Researcher: Which surface of the target, the ribosomal silencing factor RsfS from Geobacteraceae, does this nanobody cover?

Target: MQDKEILTAEERAIKCAAFALDKKALDVKVLEIKKISSIADYLVLATGRSDRQVMAMADSVKQSMKPFDRPIDMEGYEQGRWVVIDYGDVIVHLFLEEVRKIYNLDELWQRAPQIEIPEEYLWENKGA

Starting binder: QVQLQESGGGLVQPGGSLRLSCAASGFTFRYSIMSWVRQAPGEGREWVSSILEIEDVTYYADSVKGRFTIARDNVKNTLYLLMDSLKSDDTAVYYCAKGPLGTLDIDEFDYWGQGTQVTVSS

Co-folded model of the target and the binder:
């Protein structure tokens, strides 16, 4: 494995989504926001059914991303209700379902292009 | 140590405008939810507006939507509430407050300012 594999922000966002999906994340979206906001190039949104699942998703993303990127910051992990993992140009949002509905980033960014997540990463379609 | 201090309240006529400020110190953590909450005489606290800086996203109670604007100046570490088209129903003590990510109601906010009085009367 090359230590210097350089991935684009889009590729890193897709990997974050895949690593959340490894922990059975629900409602996973990768949004391209670089043309409509300066806060990041890509957002990754994902939902867990429990605080423990949200924490497991955060662990999966952070641990598995180590060969590719290191987060600038991570917040909300201890509560497991909304974890943000900030890679600078990619921001990962991991939510409990109720929290996602209340803060509703989906509606806020509904006009952002969605990046397709390859079907081999979707746990509902494993074996496809 | 987190400290929050509001200012900018006062007496204003209906239809007037005010800008509230909240000077923050002891934190610059951009992933907190910063909020304005108000309490009218004899009433419970009512959430007014919140800002989530990392997404540059704002949220408003229906009662103030279109009239109030929440804003943040990260250089000055100051939260603002720009209030236009004020009505007598807006008379209250206004607090700025800070809560962790995933806060679902105002009872979960862990830091509060002292409040600034806004009075709207003719």
């Amino acid at each position: 494995m090359q230590d210097k594999e350089i991935l684009t922000a889009e590729e890193r966002a897709i990997k974050c989504a895949a690593f959340a999906l490894d922990k059975k994340a629900l409602d996973v979206k990768v949004l391209e926001i670089k043309k409509i906001s300066s806060i990041a190039d890509y957002l990754v949104l994902a939902t867990g059914r429990s605080d423990r699942q949200v924490m497991a998703m955060a662990d999966s993303v952070k641990q598995s991303m180590k060969p590719f990127d290191r987060p600038i910051d991570m917040e909300g992990y201890e509560q497991g209700r909304w974890v943000v993992i900030d890679y600078g140009d990619v921001i990962v949002h991991l939510f409990l379902e109720e929290v996602r509905k209340i803060y509703n980033l989906d509606e806020l960014w509904q006009r952002a292009p969605q990046i397709e997540i390859p079907e081999e990463y979707l746990w509902e379609n494993k074996g496809a | 140590q987190v400290q929050l201090q509001e200012s900018g309240g006062g007496l204003v006529q209906p239809g007037g405008s005010l800008r509230l400020s909240c000077a923050a110190s002891g934190f610059t953590f951009r992933y907190s939810i910063m909020s304005w909450v108000r309490q009218a005489p004899g009433e419970g606290r009512e959430w007014v507006s919140s800002i989530l800086e990392i997404e540059d996203v704002t949220y408003y109670a229906d009662s103030v939507k279109g009239r109030f604007t929440i804003a943040r100046d990260n250089v000055k570490n100051t939260l603002y509430l720009l209030m236009d088209s004020l009505k007598s129903d807006d008379t209250a003590v206004y607090y700025c407050a800070k809560g962790p990510l995933g806060t679902l109601d105002i009872d979960e906010f862990d830091y509060w300012g002292q409040g600034t009085q806004v009075t709207v009367s003719s």

Modeller: It covers several strands and the neighbouring helices and loops. All structures and binding outcomes here are computed predictions, not assay measurements.

With each chain numbered sequentially, the binder's CDR1 meets the acidic target residues D73, E75 and D86. CDR2 covers a largely hydrophobic patch around target W82, H93, L105 and L108, while CDR3 reaches from target R81 to the helical stretch ending at Y103. Each mutant is compared with the template, the best design so far.

Researcher: Would L to I at position 52, with E to F at position 53, change binding?

Modeller: Yes, it is predicted to be stronger, and this mutant becomes the template. In CDR2, either residue at 52 rests against target W82, and neither residue at 53 makes a lasting contact. The contacts don't reveal which mutation helps.

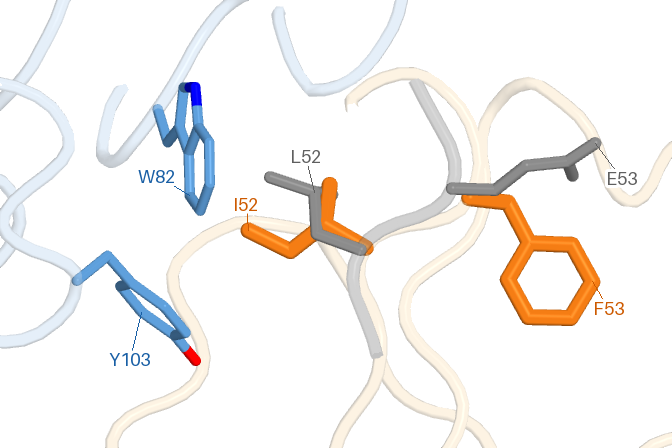
L to I at position 52 and E to F at position 53, with target W82 and Y103 (old side chains gray, new orange, target blue). Here and below, any dashes link polar atoms that lie close in one sampled model; the text goes by what most predictions agree on, which may be fewer bonds.

Researcher: Good or bad for binding: Y to L at position 31?

Modeller: Neither, by prediction, so the template stays. This CDR1 tyrosine lies against target D73, E75 and D86, hydrogen-bonding to D86, whereas leucine keeps only E75. CDR2 contacts also shift, with binder F53 gaining target W82 and H93, which may compensate.

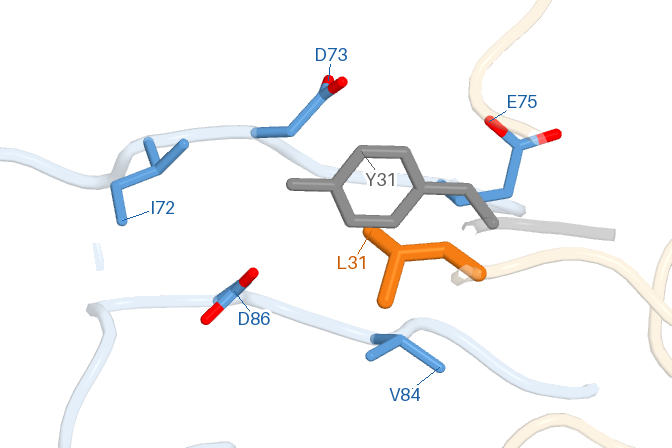
Y to L at position 31, with target D73, E75 and D86.

Researcher: How does V to A at position 57 stack up against the template?

Modeller: Ahead in predicted binding, so it is carried forward. Valine presses on target L108, while alanine only grazes it, and binder E55 gains a hydrogen bond to target W109. A smaller side chain may let CDR2 settle better.

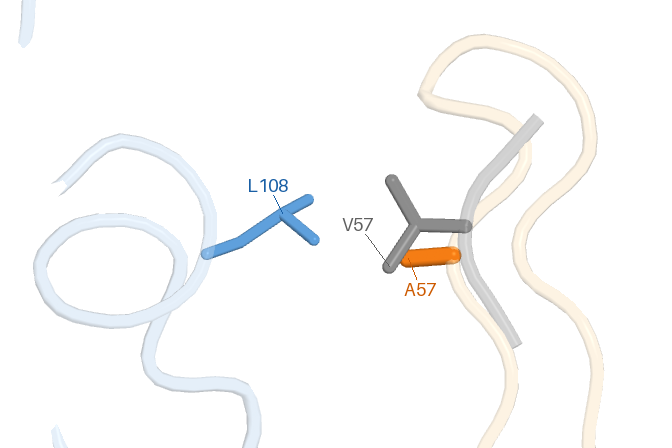
V to A at position 57, with target L108.

Researcher: Say we change L to F at position 101. Gain, loss or no real change?

Modeller: No real change is predicted, and leucine stays. Both side chains contact target E75, W82 and V84, so this CDR3 position seems to accommodate a ring without benefiting.

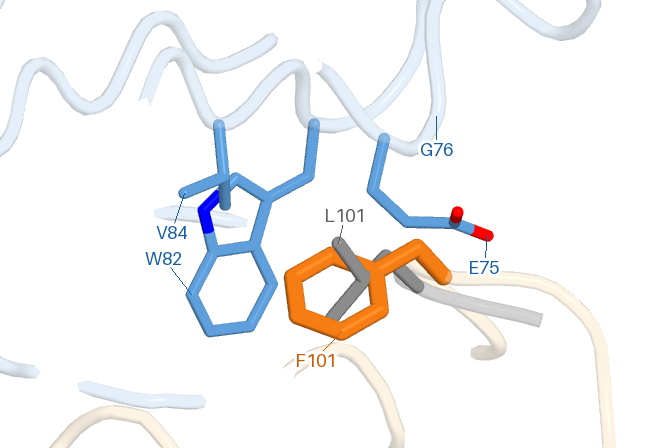
L to F at position 101, with target E75, W82 and V84.

Researcher: Would Y to R at position 31, with Y to L at position 59, bind any differently?

Modeller: Yes, far more weakly in the prediction. The template's Y31 covers target V84 and the acidic patch, and its Y59 lies against target Y103, hydrogen-bonding to that backbone. The mutant cannot be placed reliably, so its contacts are unknown, and neither mutation can be blamed alone.

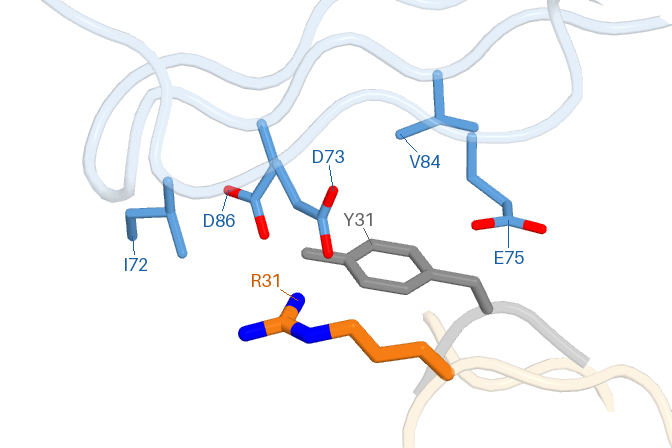
Y to R at position 31, overlaid on the template's pose, with target D73, E75, V84 and D86.

Researcher: Is E to I at position 55 good or bad for binding?

Modeller: Good, as modelled, and it joins the template. Glutamate hydrogen-bonds to target H93 and W109 and touches L105. Isoleucine gives up those bonds and nestles among target W82, L105 and L108, probably suiting these hydrophobic surroundings better than a charge. Binder I54 also gains target V84 and H93, and binder D56 hydrogen-bonds to target S37.

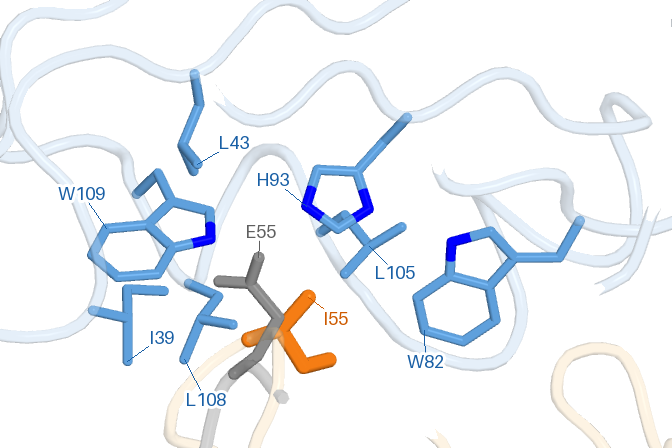
E to I at position 55, with target W82, H93, L105, L108 and W109.

Researcher: How does Y to W at position 59 compare with the template?

Modeller: Its predicted binding falls behind. Both rings lie against target Y103 and hydrogen-bond to its backbone, so the contacts leave the drop unexplained.

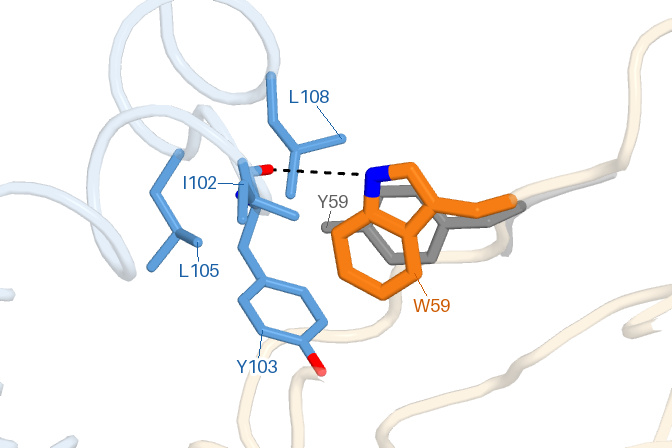
Y to W at position 59, with target I102, Y103, L105 and L108.

Researcher: Suppose we introduce I to W at position 33. Gain, loss or neither?

Modeller: A predicted loss. This CDR1 position still touches target Y103, but hydrogen bonds disappear between binder D56 and target S37, and between the binder's G102 backbone and target R81. The bulky ring may nudge the other loops out of place.

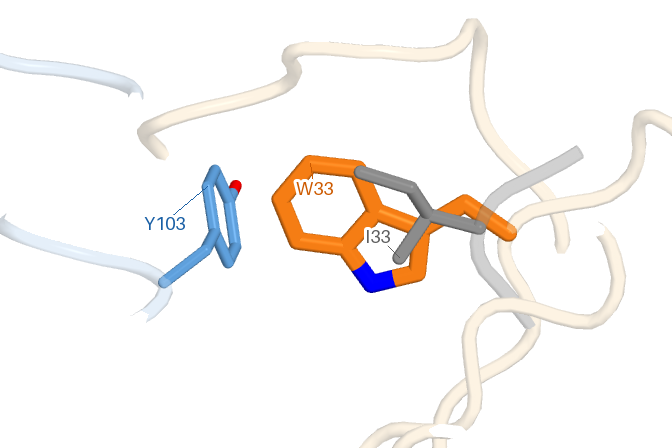
I to W at position 33, with target Y103.

Researcher: Would F to E at position 53 make any difference?

Modeller: Yes, computed binding is stronger, and the template takes back its starting glutamate. Either residue merely brushes target I39, so contacts offer no explanation, though an exposed position may prefer a polar group. This suggests that I52 accounts for the earlier paired gain.

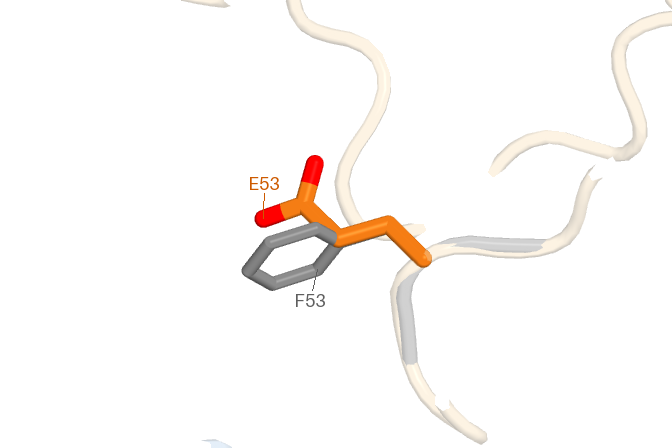
F to E at position 53, with no target residue close enough to draw.

Researcher: Good or bad: I to M at position 55?

Modeller: Bad for predicted binding. Methionine keeps target W82 and L105 but trades L108 for H93 and W109, while binder L104 loses target E98. A compact, branched side chain may fit better than a long, flexible one.

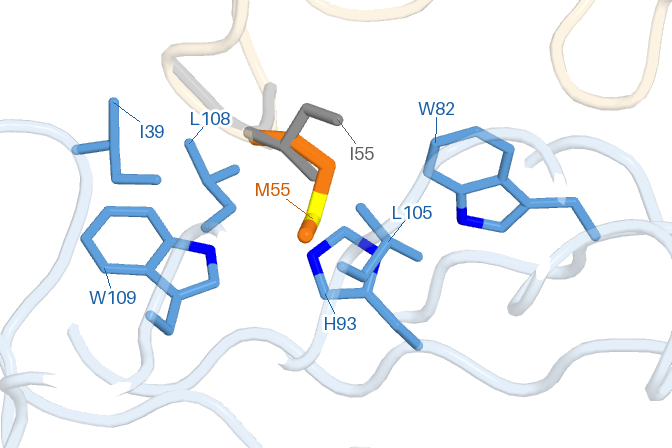
I to M at position 55, with target W82, H93, L105, L108 and W109.

Researcher: Where does I to F at position 55, with G to A at position 102, stand against the template?

Modeller: Far behind in modelled binding. Phenylalanine keeps isoleucine's partners and adds target L45, H93 and W109. Alanine keeps glycine's backbone hydrogen bond to target R81 and also leans on that residue. However, binder Y31 loses target V84, and binder L104 loses target E98. Extra bulk may disturb the wider fit, though the two mutations' effects can't be separated.

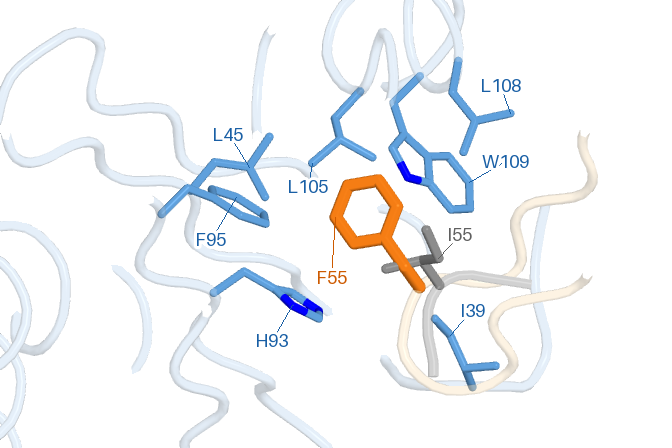
I to F at position 55, with target L45, H93, L105, L108 and W109.

Researcher: Say we put in Y to K at position 31. Gain, loss or no real change?

Modeller: A large predicted loss. Lysine still touches target D73 and E75, forming a salt bridge with D73, but loses tyrosine's contacts with target V84 and D86. Since leucine is tolerated, hydrophobic bulk may matter more here than matching charge.

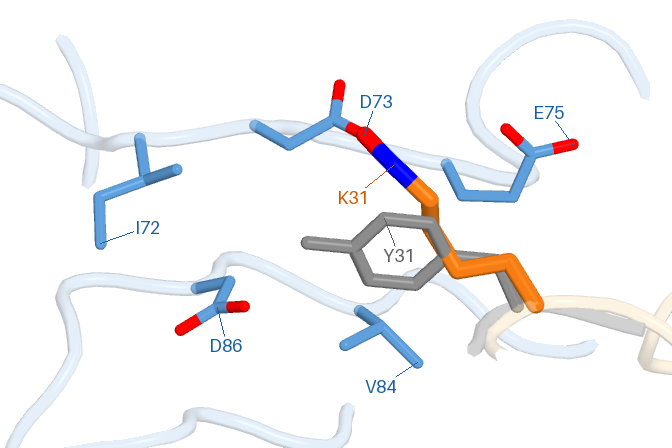
Y to K at position 31, with target D73, E75, V84 and D86.

Researcher: Would I to A at position 54, with I to D at position 55, alter binding?

Modeller: Yes, it is expected to be far weaker. Binder I54 sits against target I91 and H93, and binder I55 against target W82, L105 and L108. Neither replacement holds a steady contact, and binder D56 lets go of target S37 and I39. Together, the mutations probably remove CDR2's hydrophobic anchor.

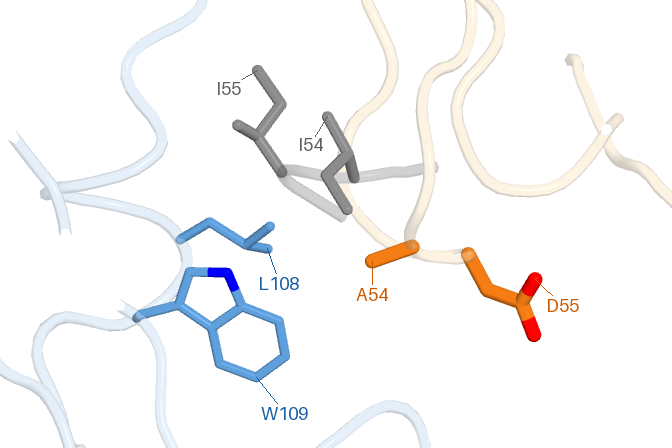
I to A at position 54 and I to D at position 55, with the template overlaid on the new pose and target L108 and W109 shown.

Researcher: Is L to M at position 101 good or bad?

Modeller: Neither, according to the prediction, so leucine remains. Both rest on target W82 and V84, which seem to accept several hydrophobic shapes.

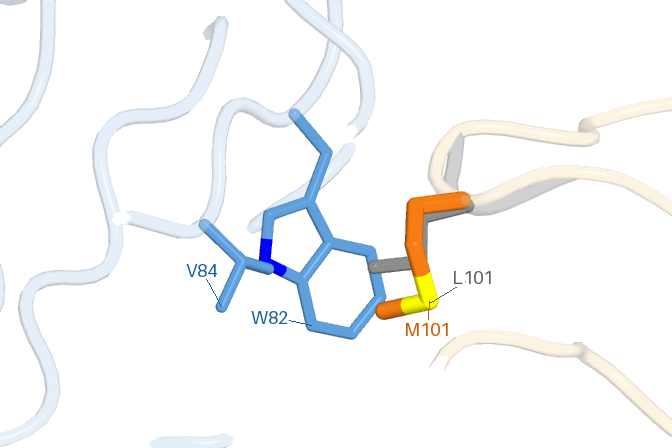
L to M at position 101, with target W82 and V84.

Researcher: How does G to W at position 102 stack up?

Modeller: Behind the template in predicted binding. Tryptophan lies against target Q79 and R81, but glycine's backbone hydrogen bond to R81 is gone, and binder L104 exchanges target E98 for Y103. The ring probably displaces CDR3.

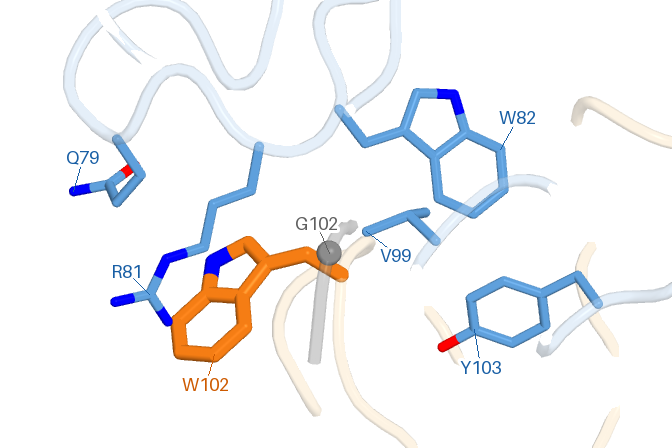
G to W at position 102, with target Q79, R81, W82 and Y103.

Researcher: Which design ranks best overall?

Modeller: The one carrying L to I at position 52, E to I at position 55 and V to A at position 57. It is predicted to bind far better than the start, with a confidently modelled interface.

Final binder: QVQLQESGGGLVQPGGSLRLSCAASGFTFRYSIMSWVRQAPGEGREWVSSIIEIIDATYYADSVKGRFTIARDNVKNTLYLLMDSLKSDDTAVYYCAKGPLGTLDIDEFDYWGQGTQVTVSS

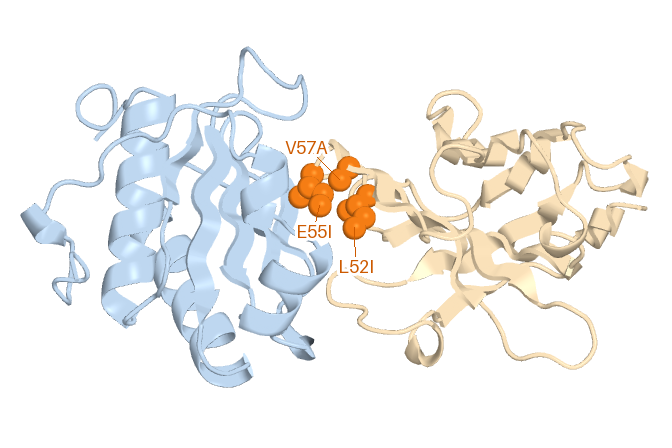
The final complex, with the target pale blue, the binder pale orange and side chains differing from the start as orange spheres.

Researcher: What does this target want from a binder?

Modeller: The predictions favor a compact hydrophobic CDR2: I52 against target W82 and Y103, I54 against target I91 and H93, I55 among target W82, L105 and L108, and a small A57 beside target L108. They prefer glutamate to phenylalanine at binder position 53.

Around that core, they favor binder I33 and Y59 against target Y103, tyrosine or leucine at 31, a hydrophobic residue at 101, and glycine at 102, whose backbone bonds to target R81. Binder R30 and E108 form salt bridges with target D86 and R81, and binder D56, T103 and L104 add further contacts, though no mutant tests these positions.

The predictions argue against positive charge at binder position 31, acidic or larger side chains at 55, and tryptophan at 33, 59 or 102.